# Recognition of an Actinophytocola Anti-Sigma Factor Antagonist by a Helical Minibinder

The target was an anti-sigma factor antagonist from Actinophytocola, and the sequence used may represent one domain of the protein.

Target sequence: MLRIRRRTVTGGVAIVSVAGEIDLVTADTFRDSLSPHLSDPTTTLLVCDLSQVEFLGCIGLSILVDARSALTARGARLSVVANNPAVLRPVTVTGLRDVLRLSPDLPAALDQSTVD

The binder was a helical miniprotein of 93 residues.

Starting design: SKKEIIKDKKKIAKGLVKKVIKILKKLGATNKIKLVKKDYEKVMKLVDDLLRSGKAPPDIIIEILDNYIKDLKKVYLYATKKYKEKVAKELNN

Predicted structure:
């Protein structure tokens, strides 16, 4: 089961908040939640808030890496809010901690992305 | 040995992928089959690359495989449930 909320903030910031499990069952739902922001040229920062995610499978990591690549290709950025073992551990063990910009909370994700 | 455990878990994952694909074919879920196949290839490449490079302790590789096997079991159970529902509807029709 996957619950998704999407919102925008001033300055081209889109926020996708996800609760539940990101896995092979829910992969298409998760990918579809990001797609509008990946293709929106007014989006300069996409924040994926995964603080309520209970399971992050390898497919979810792949979707995040692909989203980062798509945004970077047009000068936009991805930030990921991750403060829980269900997200931090899979990102760490797969060696993606240096690839994905992780922040402990939403305020940090907004501040960290503006300093780049 | 931990290398033998990794080999066994890769074999378990391969067997589960085959079961998942088989049940997804019964559902006609062509796009999900493609997603499962691509994900399998990516996970096996990651595991093989980590083994060759020696950049990760074997326990890390085992953890990656365990997480992947857990995901495969989830999608297998989900697909099996959907197939049982499909069969039940056809029998009531």
């Amino acid at each position: 089961m996957l619950r998704i909320r999407r919102r925008t903030v001033t300055g081209g910031v889109a926020i996708v908040s996800v609760a539940g499990e990101i896995d092979l069952v829910t992969a298409d739902t998760f990918r579809d939640s990001l797609s509008p922001h990946l293709s929106d040229p007014t989006t300069t920062l996409l924040v994926c808030d995964l603080s309520q995610v209970e399971f992050l499978g390898c497919i979810g990591l792949s979707i995040l890496v692909d989203a980062r690549s798509a945004l970077t290709a047009r000068g936009a950025r991805l930030s990921v809010v991750a403060n829980n073992p269900a997200v931090l551990r899979p990102v760490t063990v797969t060696g993606l901690r240096d690839v994905l910009r992780l922040s402990p909370d939403l305020p940090a994700a907004l501040d960290q992305s503006t300093v780049d | 040995s931990k290398k033998e455990i990794i080999k066994d878990k890769k074999k378990i994952a391969k067997g589960l992928v085959k079961k998942v694909i088989k049940i997804l074919k019964k559902l006609g879920a062509t796009n999900k089959i493609k997603l499962v196949k691509k994900d399998y290839e990516k996970v096996m490449k990651l595991v093989d690359d980590l083994l060759r490079s020696g950049k990760a302790p074997p326990d890390i590789i085992i953890e990656i495989l365990d997480n992947y096997i857990k995901d495969l079991k989830k999608v297998y159970l989900y697909a099996t449930k959907k197939y049982k529902e499909k069969v039940a509807k056809e029998l009531n029709n």

The site on the target combined loops and helices. One loop placed the hydrophobic L24 and V25 beside the acidic E21 and D23, with A27 and D28 in the helix that followed. A second loop, F55 to G57, led into a helix bearing C58, I59 and S62, and a further helical stretch supplied R89, P90, T92, V93 and T94. The binder faced this surface with its second and third helices.

All structures and binding outcomes described here were computed, and none was measured. Every mutation was made in the binder, and each variant was built from and compared with the reference, the best design up to that point.

## 1. K32R

K32R was predicted to be severely damaging. In the binder's second helix, K32 had formed a salt bridge with target D28 and hydrogen bonds to the backbone of target L24 and V25. Arginine kept the backbone bonds but lost the salt bridge. Its longer side chain and flat guanidinium group may have been unable to satisfy both sets of partners, even though the charge was conserved. The starting design remained the reference.

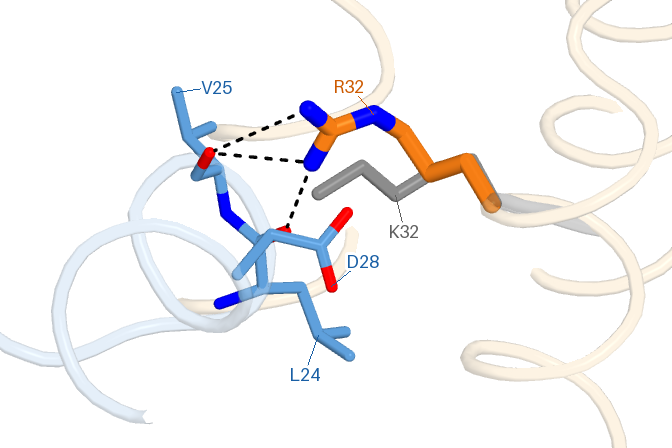
K32R beside target L24, V25 and D28, with the old side chain in gray, the new one in orange and target residues in blue. Throughout, dashed lines are the polar contacts of just the one model drawn; the text follows the consensus of the predictions, so the two can differ.

## 2. V17M

V17M underperformed in silico and was not retained. Position 17 lay in the binder's first helix, where neither valine nor methionine made steady contact with the target. The contacts therefore did not explain the result, although an effect on the binder's own packing was possible.

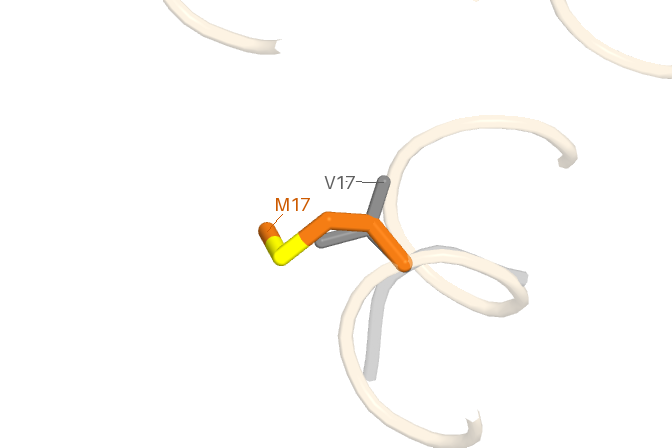
V17M, with no target residue near enough to be drawn.

## 3. V75A

With V75A, predicted binding was improved, and the variant became the reference. V75, in the third helix, had rested against target L24 and V25, whereas alanine reached only L24. Elsewhere, binder K32 gave up its hydrogen bond to the target V25 backbone, and binder L35 lost touch with target A27.

The gain thus came with a sparser interface. One interpretation is that the branched valine had crowded the target loop. Alanine also favors helix formation more than valine does, which may have helped.

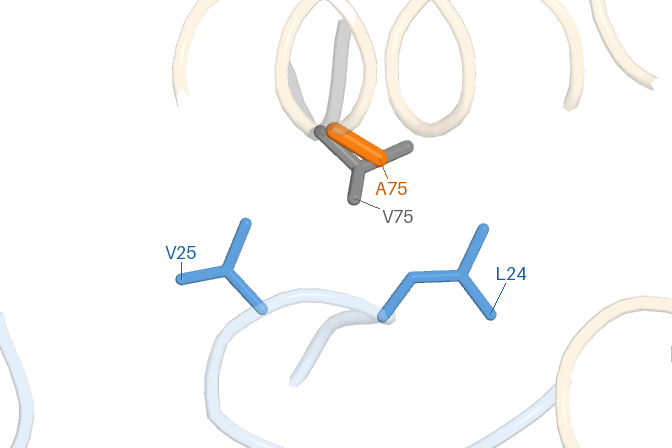
V75A next to target L24 and V25.

## 4. L35M+I60F

L35M+I60F was superior by the score, and both mutations were carried forward. In the second helix, L35 had touched target I59, while the more flexible methionine lay against target L24 and A27 instead. In the third helix, phenylalanine kept the contact that I60 had made with target V93. Binder E63 also came to touch V93, and binder K32 lost its hydrogen bond to the target L24 backbone.

Both new side chains offered nonpolar surface to nonpolar partners, but their separate contributions could not be resolved from this variant.

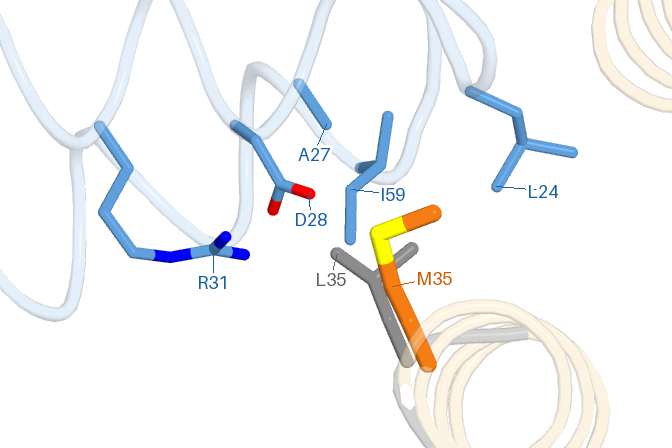
L35M among target L24, A27, D28, R31 and I59.

## 5. D71K

Predicted binding was sharply reduced by D71K, and the reference stood. D71, in the third helix, had nestled against target D23, L24 and F55 and formed a hydrogen bond with the L24 backbone. With lysine, the binder could not be placed reliably on the target.

Since D71 sat near the like charge of target D23, a charge reversal might have seemed favorable. The result suggested that a short side chain able to accept a backbone hydrogen bond mattered more than relief of that repulsion.

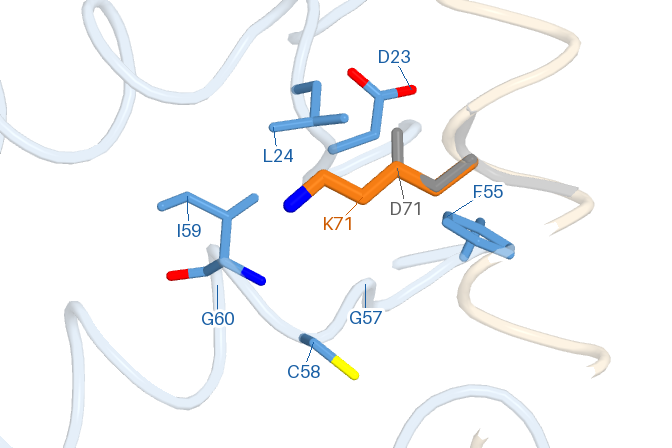
D71K, laid onto the earlier design's pose, with target D23, L24, F55, G57, C58, I59 and G60.

## 6. D39N

D39N was predicted to be advantageous and was adopted into the reference. Aspartate and asparagine at this second-helix position both lay against target L24 and I59. Farther along the interface, binder F60 gained a contact with target T92.

The mutation preserved size and shape while removing a charge. Because a carboxylate is costly to shield from water, the neutral amide probably sat more comfortably between these hydrophobic partners.

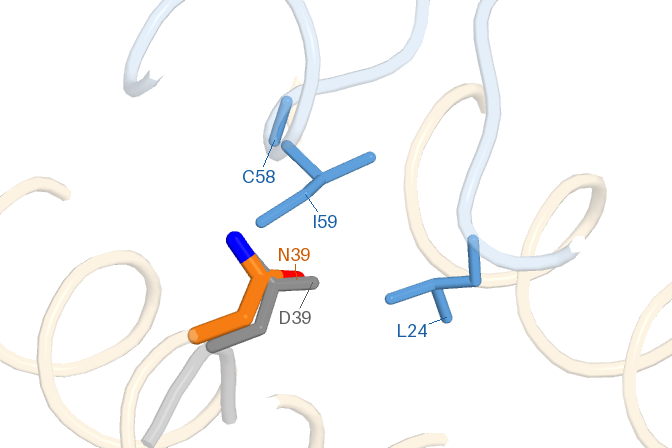
D39N near target L24, C58 and I59.

## 7. E63R+A75D

E63R+A75D was far inferior by the score and was discarded. Binder E63 had formed a salt bridge with target R89 and touched V93, while binder A75 had met target L24. The variant yielded no dependable model of the complex.

Either mutation could have been responsible. Arginine at 63 would have replaced an attraction to R89 with a repulsion, and aspartate at 75 would have pressed a charge against a leucine.

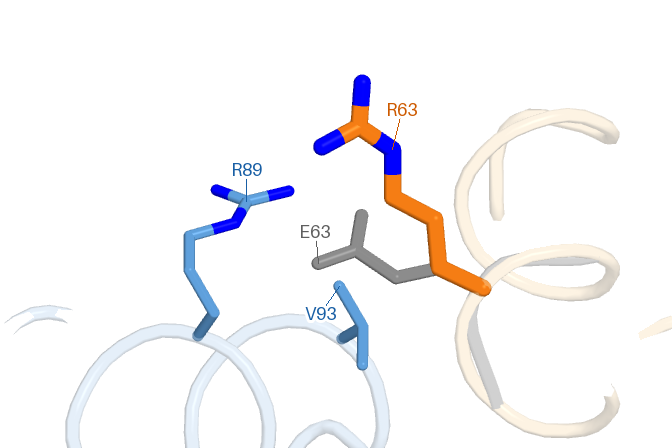
E63R, laid onto the earlier design's pose, with target R89 and V93.

## 8. I64N+K70Q

I64N+K70Q underperformed markedly in silico, and neither mutation was kept. In the third helix, I64 had made nonpolar contact with target V93 and T94, and K70 had lain along target F55. The binding arrangement of the variant was too uncertain to describe.

Asparagine would have put a polar group into a hydrophobic contact, while glutamine would have shortened and neutralized the side chain beside the aromatic ring. The former seemed the harsher change, but neither was tested alone.

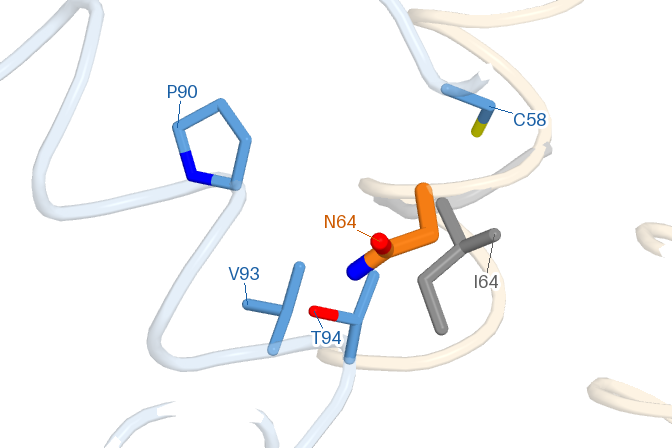
I64N, laid onto the earlier design's pose, with target C58, P90, V93 and T94.

## 9. N67W+D71W

For N67W+D71W, the prediction was a large loss of binding, so the reference was unchanged. Binder N67 had touched target F55 and formed a hydrogen bond with the L56 backbone. One helical turn away, D71 had made its own bond to the target L24 backbone. No trustworthy placement emerged for the variant.

Both original side chains were small and polar and approached the target's main chain closely. The indole rings probably demanded too much room and could not reproduce those bonds, though the blame could not be divided between them.

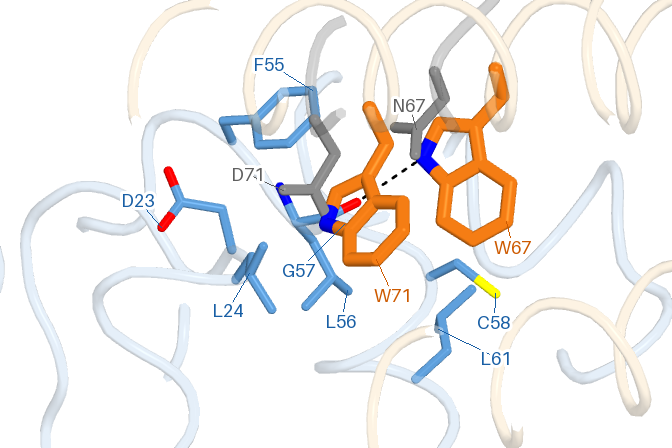
N67W+D71W with target D23, L24, F55, L56, G57, C58 and L61.

## 10. N67H+L72I

N67H+L72I was inferior by the score and was set aside. Histidine preserved the contact with target F55 and the bond to the L56 backbone, and additionally reached G57 and P90. Isoleucine at 72 touched target L24, as leucine had. Binder K32 recovered its bond to the target V25 backbone, and binder E63 and K74 drew against target R89 and D23, respectively, but binder F60 parted from target T92.

The richer contacts did not explain the decline. The bulkier ring at 67 or the branching of isoleucine within a helix may have imposed a cost.

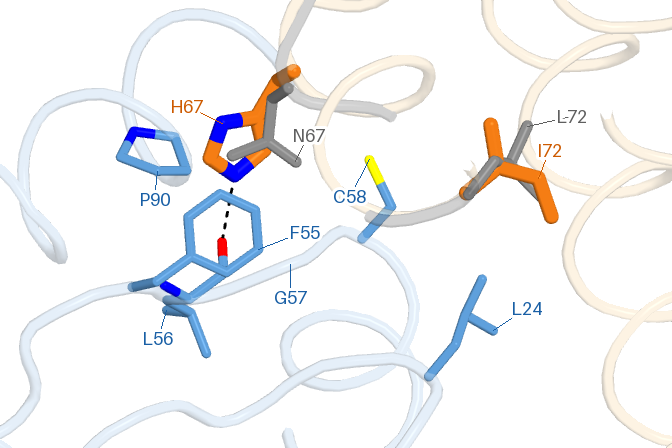
N67H+L72I with target L24, F55, L56, G57, C58 and P90.

## 11. F60L

F60L reduced predicted binding, and phenylalanine was retained. The ring had spanned target T92 and V93, whereas leucine reached only V93. A new contact between binder E63 and target R89 did not make up the difference. This single mutation suggested that the broad aromatic surface covered this part of the target better than a smaller aliphatic group.

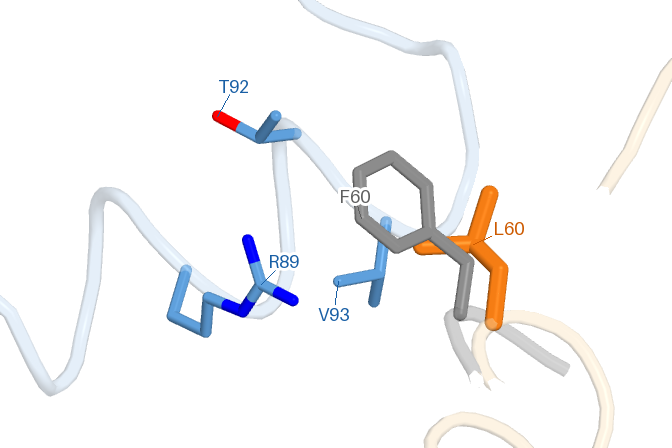
F60L facing target R89, T92 and V93.

## 12. D71Y+L72F

D71Y+L72F was predicted to be highly damaging and was not pursued. In the reference, both binder residues had touched target L24, with D71 also meeting D23 and F55 and bonding to the L24 backbone. The variant could not be positioned with confidence.

Adjacent aromatic rings may have overfilled the space around L24. The effect of L72F was not isolated, but the outcome matched those of the lysine and tryptophan variants, which had also put a larger residue in place of D71.

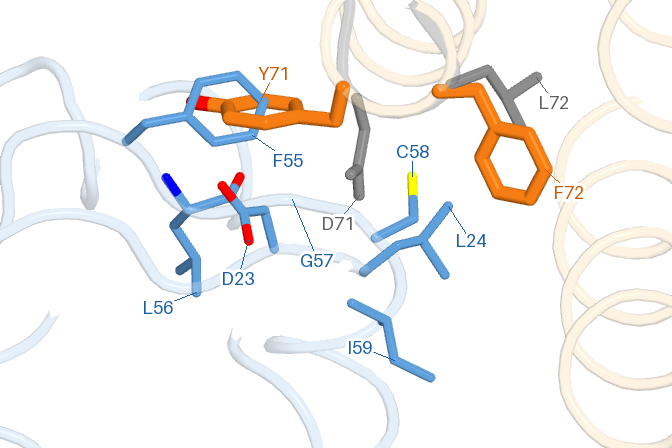
D71Y+L72F, laid onto the earlier design's pose, with target D23, L24, F55, L56, G57, C58 and I59.

## 13. N39L

With N39L, predicted binding was essentially unchanged, and the reference kept asparagine. Leucine maintained the contacts with target L24 and I59 and added C58. Binder N67 gained a hydrogen bond to the backbone of target C58, binder Y68 touched that same residue, and binder K74 moved against target D23.

These additions brought no clear benefit. Since asparagine and leucine fared alike, the earlier gain at this position probably came from removing the charge and did not depend on the amide.

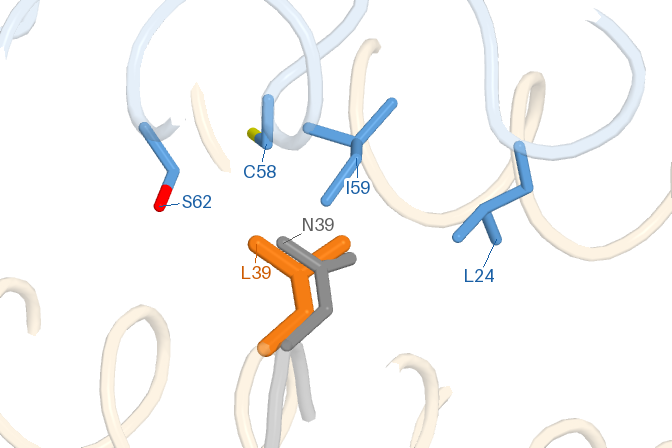
N39L near target L24, C58, I59 and S62.

## 14. L46F

L46F was predicted to be tolerated, with no clear gain, and was not adopted. Both side chains reached from the second helix to target T94. Binder N67 gained a bond to the target C58 backbone and binder K74 settled against target D23 and F55, while binder F60 lost target T92. Position 46 appeared to have room for a larger hydrophobic group without rewarding it.

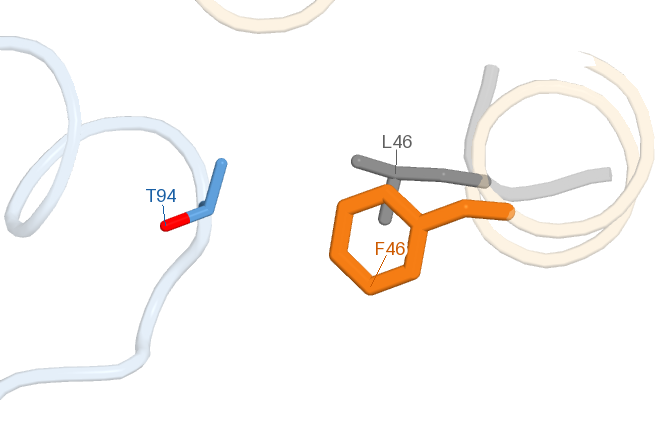
L46F beside target T94.

## 15. K32A+F60I

K32A+F60I underperformed by a wide margin in silico, leaving the reference in place. Alanine at 32 lost the salt bridge to target D28 and made no steady contact of its own. Isoleucine at 60 kept target V93 but lost T92, and binder E63 gained a contact with target R89.

The change at 60 resembled F60L, and the loss of the salt bridge recalled K32R. Both mutations may therefore have contributed, in unknown proportions.

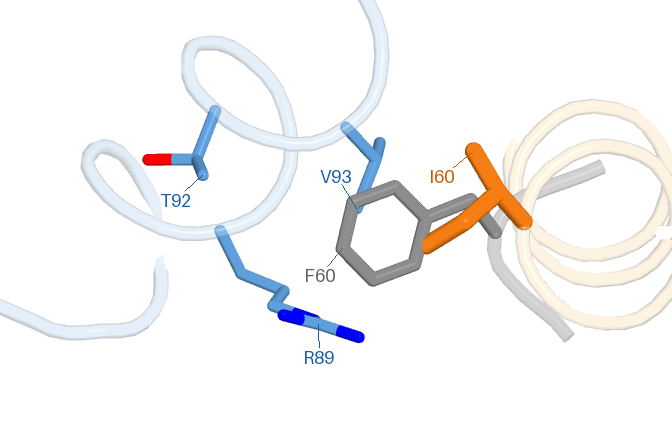
F60I facing target R89, T92 and V93.

## 16. Y78E

Y78E was predicted to be damaging, so tyrosine stayed. Both residues touched target V25 from the third helix. The partner was the same, but a charged glutamate presumably made a poorer cover for a valine than an aromatic ring did.

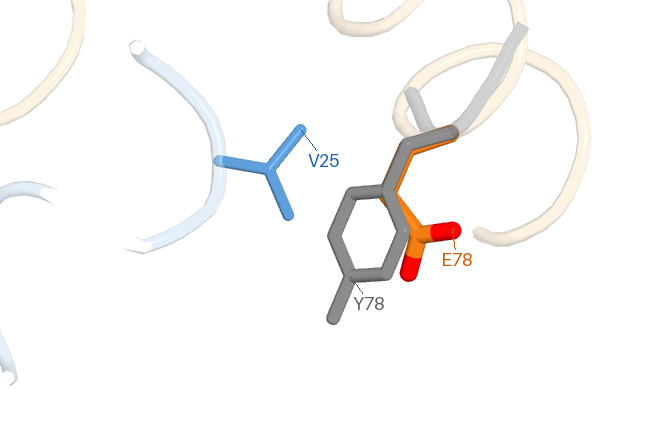
Y78E next to target V25.

## 17. N67M

Predicted binding fell steeply with N67M, which was not carried forward. Methionine lost the contact with target F55 and the hydrogen bond to the L56 backbone, lying instead against target C58 and P90. Binder Y68 gained target C58 and binder K74 gained target D23 and F55, while binder N39 lost target L24.

The added contacts apparently could not replace the polar anchor. Consistent with this, the histidine variant, which had kept the bond, had declined less.

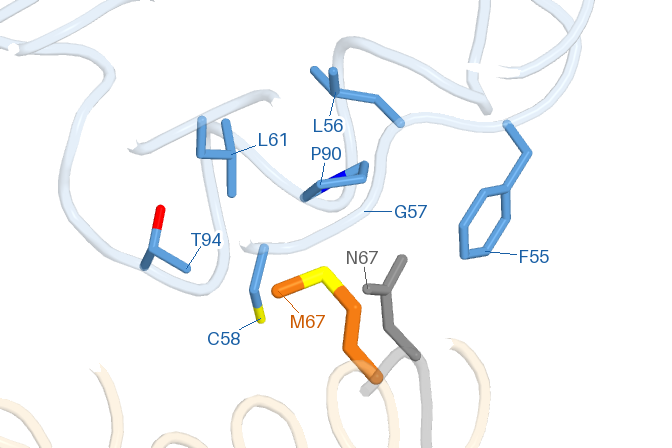
N67M among target F55, L56, G57, C58, L61, P90 and T94.

## The resulting design

The best design combined L35M+D39N+I60F+V75A. It was far superior to the starting design by the score, and its interface was predicted with confidence.

Final design: SKKEIIKDKKKIAKGLVKKVIKILKKLGATNKIKMVKKNYEKVMKLVDDLLRSGKAPPDFIIEILDNYIKDLKKAYLYATKKYKEKVAKELNN

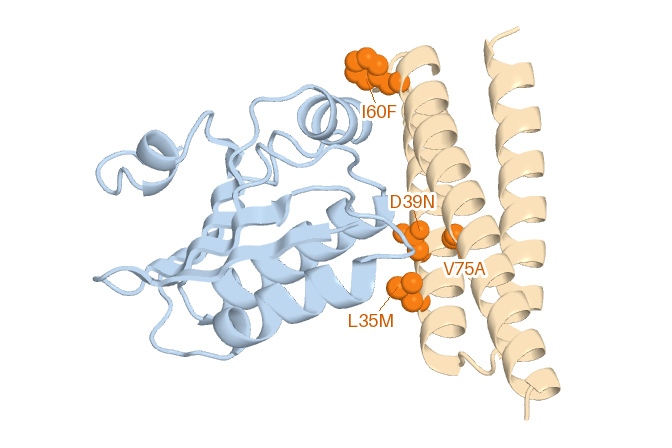
The final complex, with the target in pale blue, the binder in pale orange and the side chains that differ from the start as orange spheres.

## What the target wanted from a binder

The predictions favored short polar residues where the third helix approached the target's loops. Binder N67 bonded to the backbone of target L56, and binder D71 to that of target L24, despite the nearby charge of target D23. Every variant that put a larger residue at either position fared worse.

Around target L24, V25 and I59, the predictions favored uncharged side chains of suitable size: alanine at binder position 75, asparagine or leucine at 39, and tyrosine at 78. Methionine at 35 also fitted, although it was never tested alone. Against target T92, V93 and T94, the preferred binder surface was hydrophobic, with phenylalanine at 60, isoleucine retained at 64, and either leucine or phenylalanine at 46.

Complementary charges completed the modelled interface. Binder K32 paired with target D28 and was not matched by arginine, binder E63 paired with target R89, and binder K74 with target E21 and D23. Binder K42 also formed a hydrogen bond with target S62, though neither it nor K74 was varied.

The predictions argued against acidic groups beside the target's hydrophobic side chains unless they had a hydrogen-bonding partner, against bulk near its loop backbones, and against trading a well-placed polar bond for additional contact surface.